# Side-chain changes in a minibinder against a DUF937 domain

The target was a DUF937 domain-containing protein from Acidimicrobiales. The binder, a 64-residue minibinder, laid two helices across a stretch of the target's helices and neighbouring loops.

Target sequence: MDLRDAFGDGTGLLDQVVALIRRDGLMDLIGGLNQVGADDQTTSWMGPGANEPVSADRVRDALGPTRSQEIATALGVSTDDVAAGMARLLPLVVDRLTPDGTYPDDERLDSTDLSDIDLVALLGPG

Starting binder: SEEEAKKEMREILEEIFFALQKAQLHLKRFVKRHGGGPAEIAKELIEKLKERAREAYVIYKALA

Folding the sequences together gives this model.
Amino acid sequence: MDLRDAFGDGTGLLDQVVALIRRDGLMDLIGGLNQVGADDQTTSWMGPGANEPVSADRVRDALGPTRSQEIATALGVSTDDVAAGMARLLPLVVDRLTPDGTYPDDERLDSTDLSDIDLVALLGPG
Amino acid sequence: SEEEAKKEMREILEEIFFALQKAQLHLKRFVKRHGGGPAEIAKELIEKLKERAREAYVIYKALA
């Protein structure tokens, strides 16, 4: 699925993901995903090695309707697009925020270099 | 104060939660490398750690 029509270069989506983590905490996001059965996926994102994918449906369930709609409105996209885009982006963002499996504080959120994520490739056909 | 205590507890729960996530990762790597009795023990520990991490999350949300 090609999400570039919805998200362009992806920087808006990335900004929304970082803002969500800063507002609600990474534990809120990971724990919510675990509650809907993504424990193995989230665990894989926190260590070296390949990141296991998560489905858009699980991301939608973990976010809930309110947060999904807030992001959709901010970006001018559908909540289906939000779920799909976040499913692609979250493994990489979490991996970068937890390189040794430790909890990121606000300083790490500010200093973590996310610029090497190829958002155009990530959100392209796939 | 109660609000200060809640904030401190949420920070402790964050540390606990991510330590539990990391321990699960290490045990999963152990299971990939080994079999037999020790691998079965590691699998059992993984399930217990998942349960503890979910409990920590529930408490964390209740304190928010």
């Amino acid at each position: 699925m090609d999400l570039r029509d919805a998200f362009g270069d992806g920087t808006g989506l990335l900004d929304q993901v970082v803002a969500l983590i800063r507002r609600d905490g990474l534990m809120d996001l990971i724990g919510g995903l675990n509650q809907v059965g993504a424990d193995d996926q989230t665990t894989s994102w926190m260590g070296p090695g390949a990141n296991e994918p998560v489905s858009a449906d699980r991301v939608r369930d973990a976010l809930g309707p309110t947060r999904s709609q807030e992001i959709a409105t901010a970006l001018g996209v559908s909540t289906d697009d939000v779920a799909a885009g976040m499913a692609r982006l979250l493994p990489l963002v979490v991996d970068r925020l937890t390189p040794d499996g430790t909890y990121p504080d606000d300083e790490r959120l500010d200093s973590t270099d996310l610029s090497d994520i190829d958002l155009v490739a990530l959100l392209g056909p796939g | 104060s109660e609000e200060e205590a809640k904030k401190e507890m949420r920070e402790i729960l964050e540390e606990i939660f991510f330590a539990l996530q990391k321990a699960q990762l290490h045990l999963k790597r152990f299971v990939k490398r080994h079999g037999g009795g020790p691998a079965e023990i590691a699998k059992e520990l993984i399930e217990k750690l998942k349960e503890r991490a979910r409990e920590a999350y529930v408490i964390y949300k209740a304190l928010a």

The covered surface included the target's hydrophobic Met27, Ile30 and Met46, bordered by a loop running from Thr98 to Tyr103. Gly31 and Gly32 left helical backbone exposed, while Asp28, Asp39 and Asp40 supplied negative charge. All structures and effects on binding described here were computed, and none was measured.

Each variant was made from the running best and compared with it. Changed residues belong to the binder, and the partners they touch belong to the target.

## 1. Arg29→Lys + Gly37→Glu

Arg29, on the first helix, lay against the target's Pro48 and hydrogen-bonded to its backbone. The binder's Gly37 had no steady partner. The variant was expected to bind about as well as the start, which remained the running best. Lys29 only grazed Pro48 and Glu37 found no partner, suggesting that the lost bond mattered little.

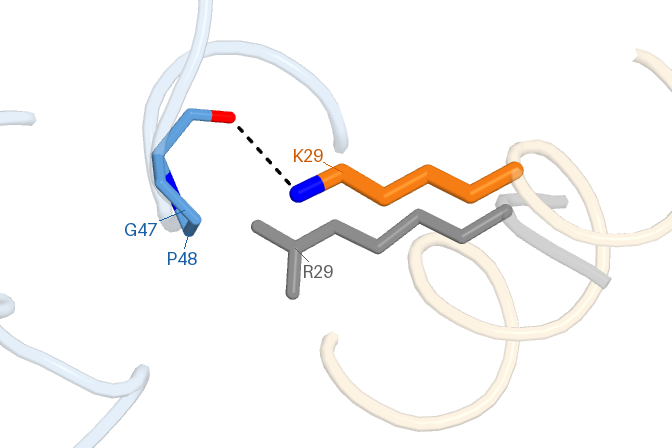
Arg29→Lys beside Gly47 and Pro48, with the old side chain gray, the new one orange and target residues blue. Dashes in these pictures mark polar contacts in a single prediction; the text counts only contacts that most of the models share.

## 2. Phe17→Met + Phe18→Trp

On the first helix, Phe17 touched Met27, Ile30 and Gly31, and Phe18 touched Leu26, Met27, Met46 and Tyr103. This variant was expected to be a stronger binder and became the running best.

Met17 touched only Met27. Trp18 left Leu26 but kept the other partners, added Thr98, Gly101 and Thr102, and hydrogen-bonded to the Gly101 backbone. Tryptophan offers a broad ring and an NH donor, which plausibly suited this loop, though the two changes were not separated here.

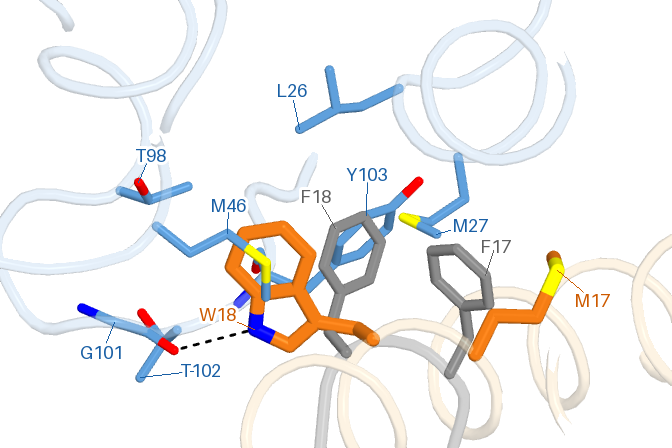
Phe18→Trp and Phe17→Met with the target's Met27, Met46, Gly101 and Tyr103.

## 3. Glu14→Asp + Leu25→Val

Glu14 rested on Met27 and Tyr103 and hydrogen-bonded to the latter, while Leu25 rested on Thr43. Predicted binding was essentially unchanged, and neither change was kept. Asp14 held Tyr103 but lost Met27, Val25 touched Thr43 and Met46, and the binder's Trp18 lost its hydrogen bond. Small gains and losses may have cancelled.

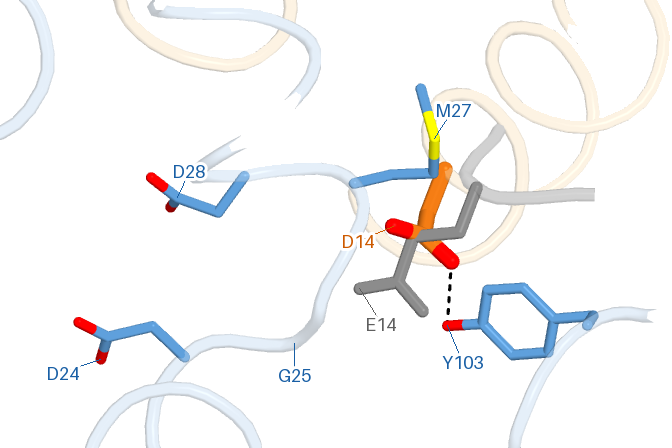
Glu14→Asp near the target's Met27 and Tyr103.

## 4. Tyr57→Leu

Tyr57, on the second helix, covered Asp28, Gly31, Gly32 and Gln35 and hydrogen-bonded to the backbone of Asp28 and Gly32. A much weaker binder was expected, so tyrosine stayed.

Leu57 reached only Gly31 and Gln35, and the binder's Arg54 lost its hydrogen bonds to Asn34 and Gln35. Glycines let a flat ring lie close to a helix, where a hydroxyl can reach the backbone. Leucine has neither ring nor hydroxyl, which probably explained the loss.

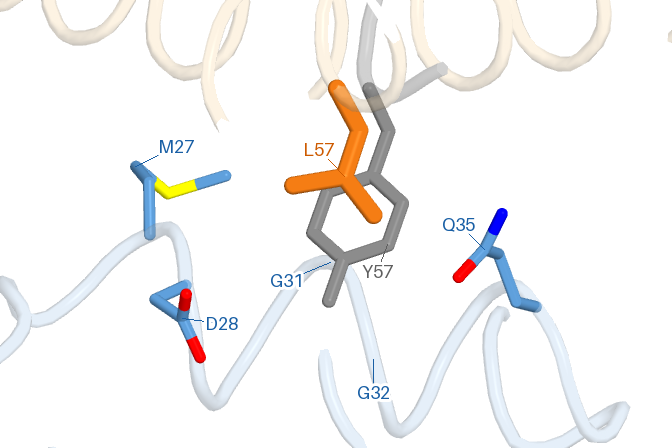
Tyr57→Leu over the target's Asp28, Gly31, Gly32 and Gln35.

## 5. Lys22→Arg

Lys22 leaned on Met46 and Gly101. With arginine, expected binding was about the same, and the running best stood. Arg22 still touched Gly101 and hydrogen-bonded to the Met46 backbone, apparently an even trade between two long, positive side chains.

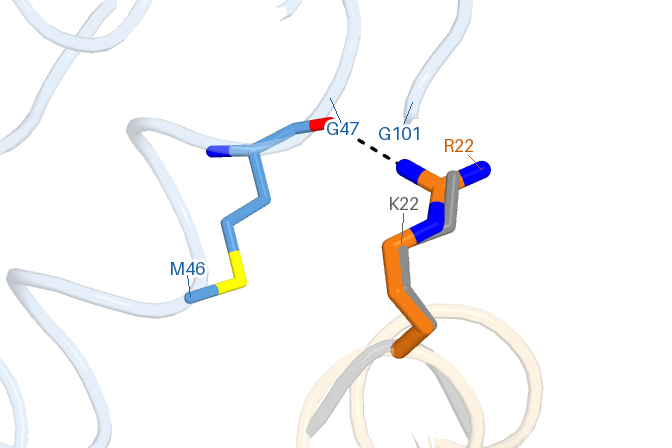
Lys22→Arg beside the target's Met46, Gly47 and Gly101.

## 6. Met17→Val + Lys50→Phe

Met17 touched Met27, and Lys50, on the second helix, lay against Asp39 and formed a salt bridge with Asp40. The pair was expected to make a far weaker binder and was dropped. The complex could not be modelled with confidence, so new contacts were unknown. Phenylalanine cannot pair with an acid, and valine is short and less suited to helices, so either could have contributed.

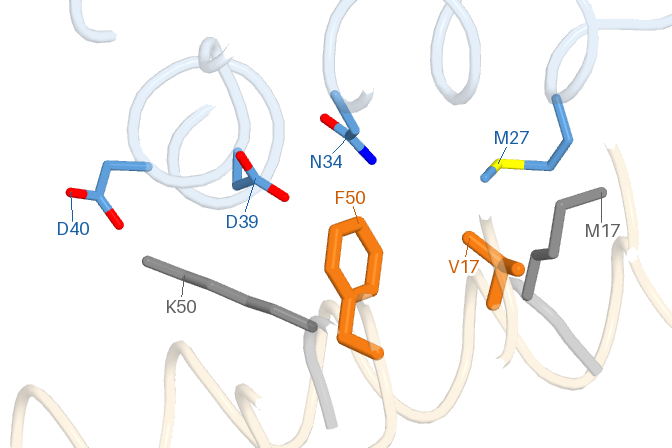
Lys50→Phe and Met17→Val, laid onto the earlier design's pose, with the target's Met27, Asp39 and Asp40.

## 7. Lys28→Asn

The binder's Lys28 formed a salt bridge with the target's Asp40. This single change was expected to give a much weaker binder, and lysine was retained. No reliable placement emerged for the variant. Asparagine is short and neutral, so loss of the charge pair was a likely cause, though its lower helix propensity could also have mattered.

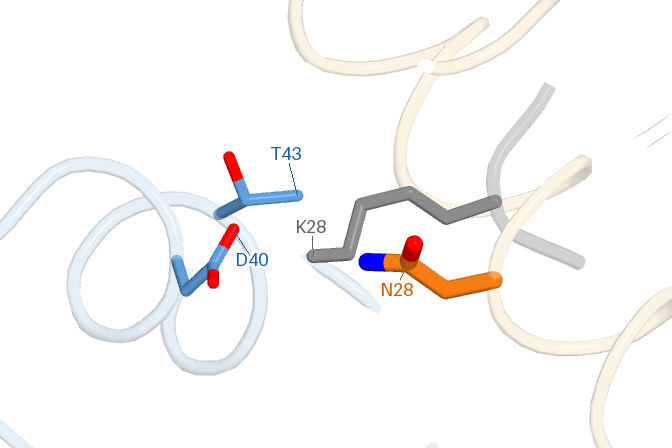
Lys28→Asn near the target's Asp40 and Thr43.

## 8. Glu15→Asn + Trp18→Leu

Glu15 touched Tyr103, and Trp18 spanned Met27, Met46 and the loop around Gly101. The variant was expected to be a far weaker binder and was set aside. Asn15 had no steady contact, and Leu18 lost Met27, Thr98 and the Gly101 hydrogen bond. Leucine probably underfilled the site, although both changes removed contacts.

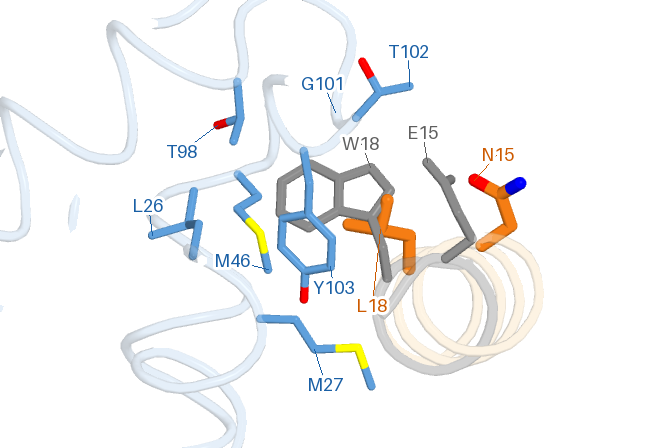
Trp18→Leu and Glu15→Asn with the target's Met27, Thr98, Gly101 and Tyr103.

## 9. Lys50→Asn + Tyr60→Arg

Lys50 paired with Asp40, while Tyr60 touched Asp28 and hydrogen-bonded to the Asp24 backbone. Together the changes were expected to produce a much weaker binder, and both were discarded.

Asn50 hydrogen-bonded to Asp39 but lost Asp40, and Arg60 kept only the Asp24 bond. The binder's Arg54 lost its salt bridge to Asp39, while Lys28 gained one. A neutral amide may have been a poor substitute for lysine beside these acids.

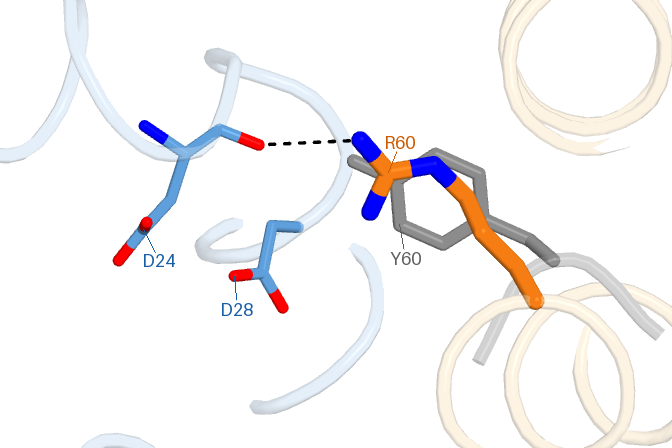
Tyr60→Arg beside the target's Asp24 and Asp28.

## 10. Gln21→Leu + Lys61→Arg

Gln21, on the first helix, hydrogen-bonded to Asn34, Thr42 and Thr43 and touched Met46. Lys61 formed a salt bridge with Asp28. A far weaker binder was expected, leaving the running best in place. Leu21 gave up the hydrogen bonds and touched Met27 and Met46, while Arg61 kept the salt bridge. Branched leucine may have fitted poorly, but the arginine could not be cleared of a role.

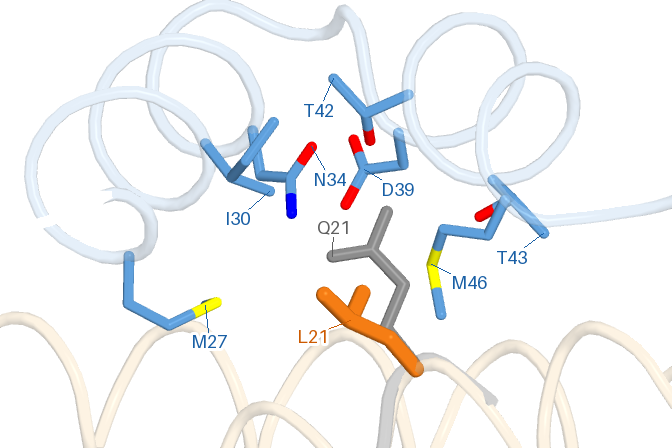
Gln21→Leu among the target's Met27, Asn34, Thr42, Thr43 and Met46.

## 11. Gln21→Met

Gln21, with its bonds to Asn34, Thr42 and Thr43, was now changed alone. The variant was expected to be a stronger binder, and it became the running best, carrying Met17, Trp18 and Met21.

Met21 also gave up the hydrogen bonds, but nestled against Met27, Ile30, Thr42 and Met46. Those bonds therefore seemed dispensable if the space was filled well. Methionine's flexible, unbranched chain reached Ile30 and Thr42, which leucine had missed.

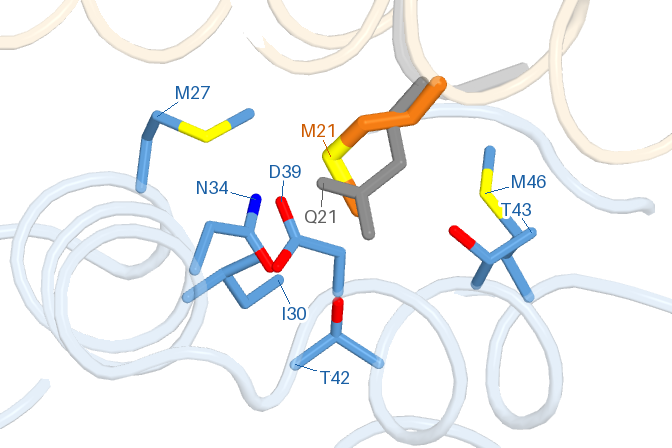
Gln21→Met among the target's Met27, Ile30, Thr42 and Met46.

## 12. Glu14→Ser + Lys50→Tyr

Glu14 rested on Met27 and Tyr103, and Lys50 touched Asp39 and paired with Asp40. This variant was expected to be a much weaker binder and was not kept. Ser14 retained both partners, but Tyr50 only brushed Asn34 and Asp39, and the binder's Arg54 lost its backbone hydrogen bonds. The missing charge at position 50 seemed the likelier cause.

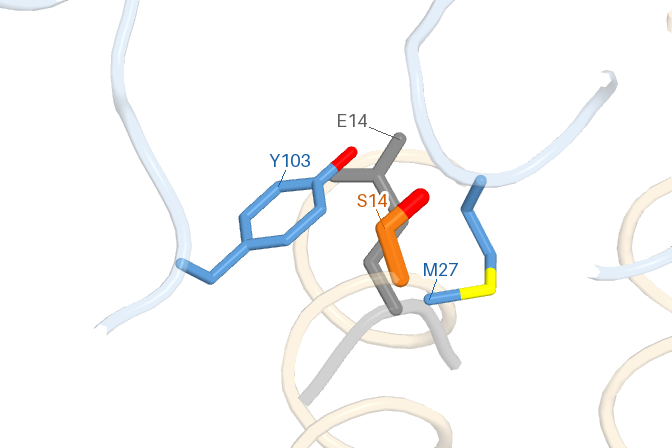
Glu14→Ser beside the target's Met27 and Tyr103.

## 13. Lys22→Leu

Lys22 touched Met46 and hydrogen-bonded to the Gly101 backbone. No real change in binding was expected, and lysine stayed. Leu22 kept only the Met46 contact. With arginine also tolerated, this position appeared to need neither a charge nor a hydrogen bond.

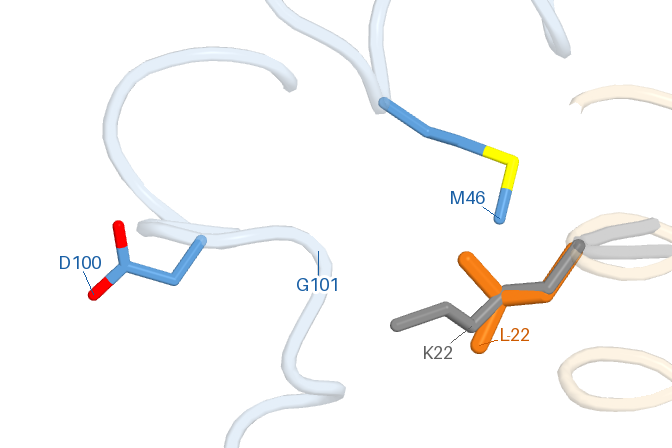
Lys22→Leu near the target's Met46, Asp100 and Gly101.

## 14. Trp18→Phe

Trp18 bridged Met27, Met46 and the loop, hydrogen-bonding to Gly101. Restoring the original phenylalanine was expected to give a weaker binder, so tryptophan remained. Phe18 still touched Met46 and the loop but lost Met27 and the bond. This isolated change supported a contribution from tryptophan itself, probably through its larger ring and its NH.

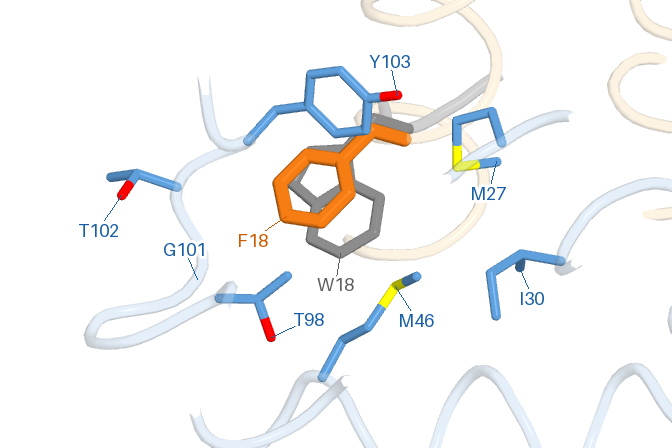
Trp18→Phe with the target's Met27, Met46, Gly101 and Tyr103.

## 15. Arg54→Ile + Lys61→Arg

Arg54 formed a salt bridge with Asp39 and backbone hydrogen bonds involving Asn34 and Gln35. Lys61 lay against Asp28 and paired with it. The result was expected to be a far weaker binder and was rejected.

Ile54 had no steady contact, although the binder's Lys28 and Lys50 now paired with Asp39, the latter leaving Asp40. Arg61 kept its salt bridge. Losing Arg54's polar network was the plainest explanation, but Lys61→Arg was again not tested alone.

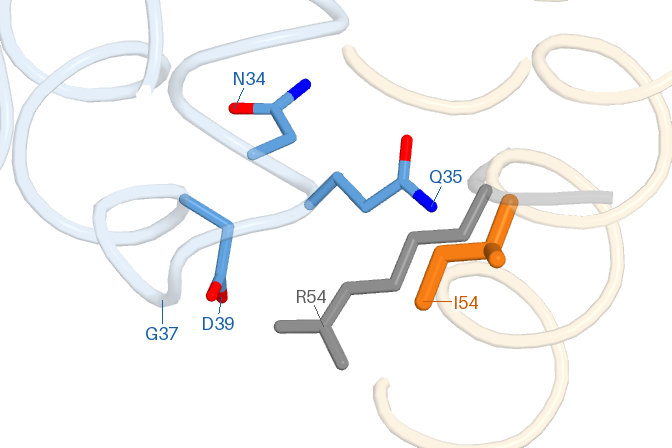
Arg54→Ile beside the target's Asn34, Gln35 and Asp39.

## 16. Glu14→Trp + Leu25→Ile

Glu14 touched Met27 and Tyr103, and Leu25 touched Thr43 and Met46. A much weaker binder was expected, and the running best held.

Trp14 spread across Leu26, Met27, Met46, Thr98, Tyr103 and Pro104 and hydrogen-bonded to the Gly101 backbone. Meanwhile the binder's Trp18 lost Met27, Thr98 and Thr102, and Ile25 kept only Thr43. The tryptophans seemed to compete for one site, so the new contacts came at a neighbour's expense.

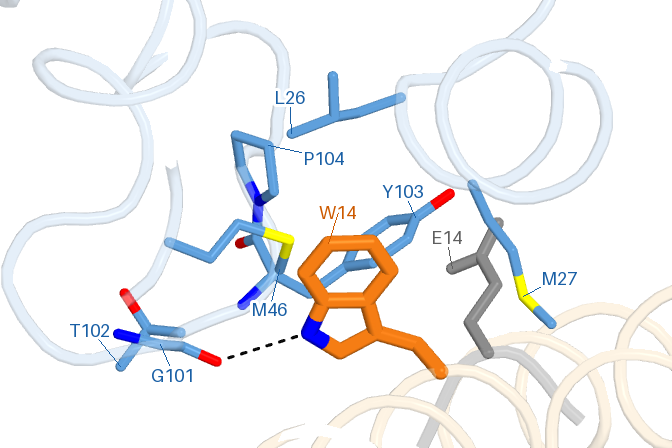
Glu14→Trp with the target's Met27, Met46, Gly101, Tyr103 and Pro104.

## 17. Lys50→His + Lys61→Phe

Lys50 and Lys61 formed salt bridges with Asp40 and Asp28, respectively. The variant was expected to be a far weaker binder, and both lysines stayed. His50 hydrogen-bonded to Asp39, and Phe61 scarcely met Asp28. Histidine is mostly neutral at physiological pH, so the changes probably removed needed charge, in unknown shares.

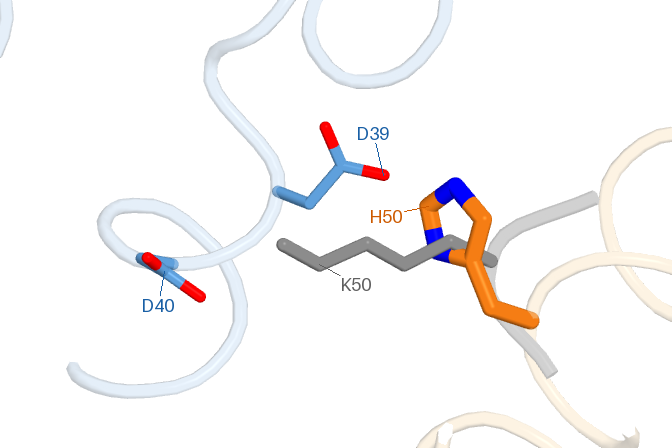
Lys50→His beside the target's Asp39 and Asp40.

## 18. Glu14→Lys + Tyr57→Thr

Glu14 lay on Met27 and Tyr103, and Tyr57 covered the helix from Asp28 to Gln35. These changes were expected to yield a much weaker binder and were not carried forward. Lys14 kept both partners, whereas Thr57 touched only Gly31. Threonine's hydroxyl was probably too close to its own backbone to replace tyrosine's bonds.

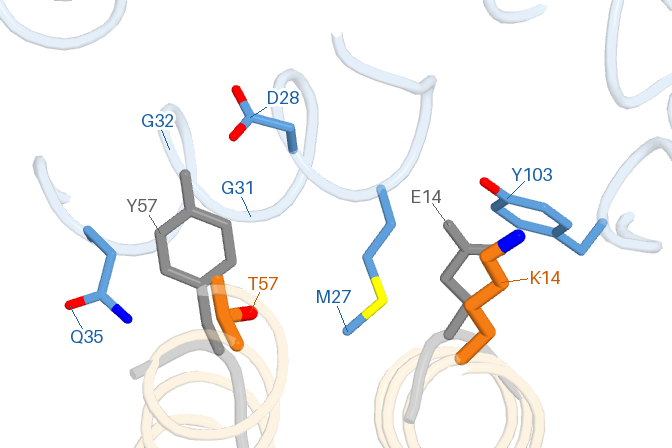
Tyr57→Thr and Glu14→Lys with the target's Met27, Asp28, Gly31, Gly32 and Tyr103.

## 19. Trp18→Met + Tyr57→Gln

Trp18 lay between Met27, Met46 and the loop, and Tyr57 lay over Gly31 and Gly32, each hydrogen-bonding to target backbone. A far weaker binder was expected, and the running best was kept. Met18 lost Met27, Thr98 and its bond, while Gln57 touched only Gly31. Flexible chains apparently could not replace the rings, consistent with the single changes at both positions.

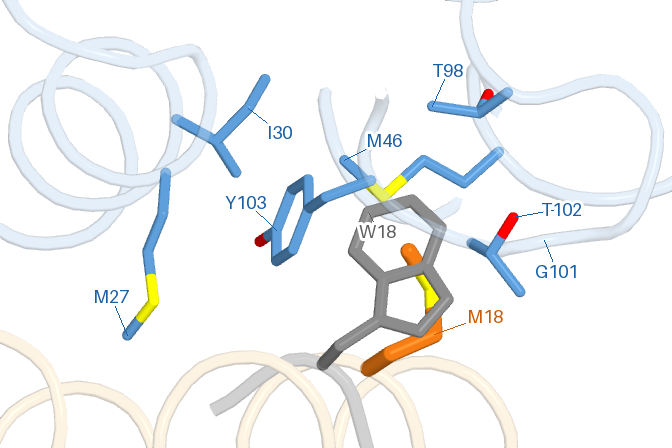
Trp18→Met with the target's Met27, Met46, Thr98, Gly101 and Tyr103.

## The final design

The best design was variant 11, which differed from the start by Phe17→Met + Phe18→Trp + Gln21→Met. It was expected to be a much stronger binder than the start, and its interface was modelled with confidence.

Final binder: SEEEAKKEMREILEEIMWALMKAQLHLKRFVKRHGGGPAEIAKELIEKLKERAREAYVIYKALA

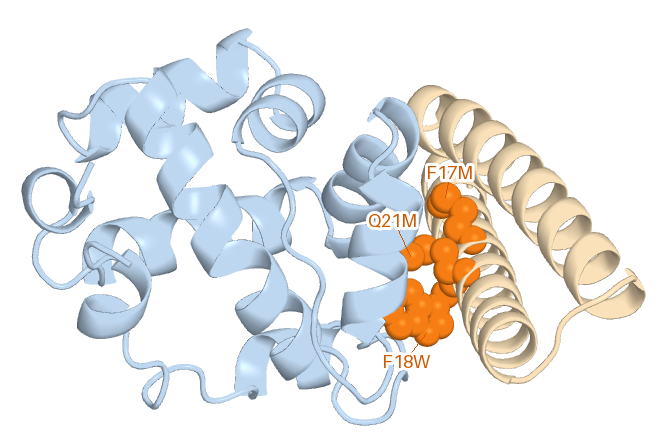
The final complex, with the target pale blue, the binder pale orange and side chains that differ from the start as orange spheres.

## What this target wants from a binder

The predictions favored a hydrophobic centre on the binder's first helix. Tryptophan at 18 joined the target's Met27 and Met46 to the Gly101 loop, and methionine at 21 filled the space by Ile30 and Thr42. Met17 accompanied them, though its own value was never isolated. On the second helix, they favored tyrosine at 57, covering Gly31 and Gly32 and bonding to the backbone.

They also favored long, positive side chains facing the target's acids: Lys28 and Lys50 at Asp40, Arg54 at Asp39 and Lys61 at Asp28. Only Lys28 was tested alone, so the evidence for the others was weaker. Binder positions 22, 29 and 37 tolerated the changes tried, as did 14 and 25 when slightly shortened.

The predictions argued against smaller side chains at 18 or 57, against neutral ones facing the aspartates and, less certainly, against a bulky residue at 14 that crowded Trp18.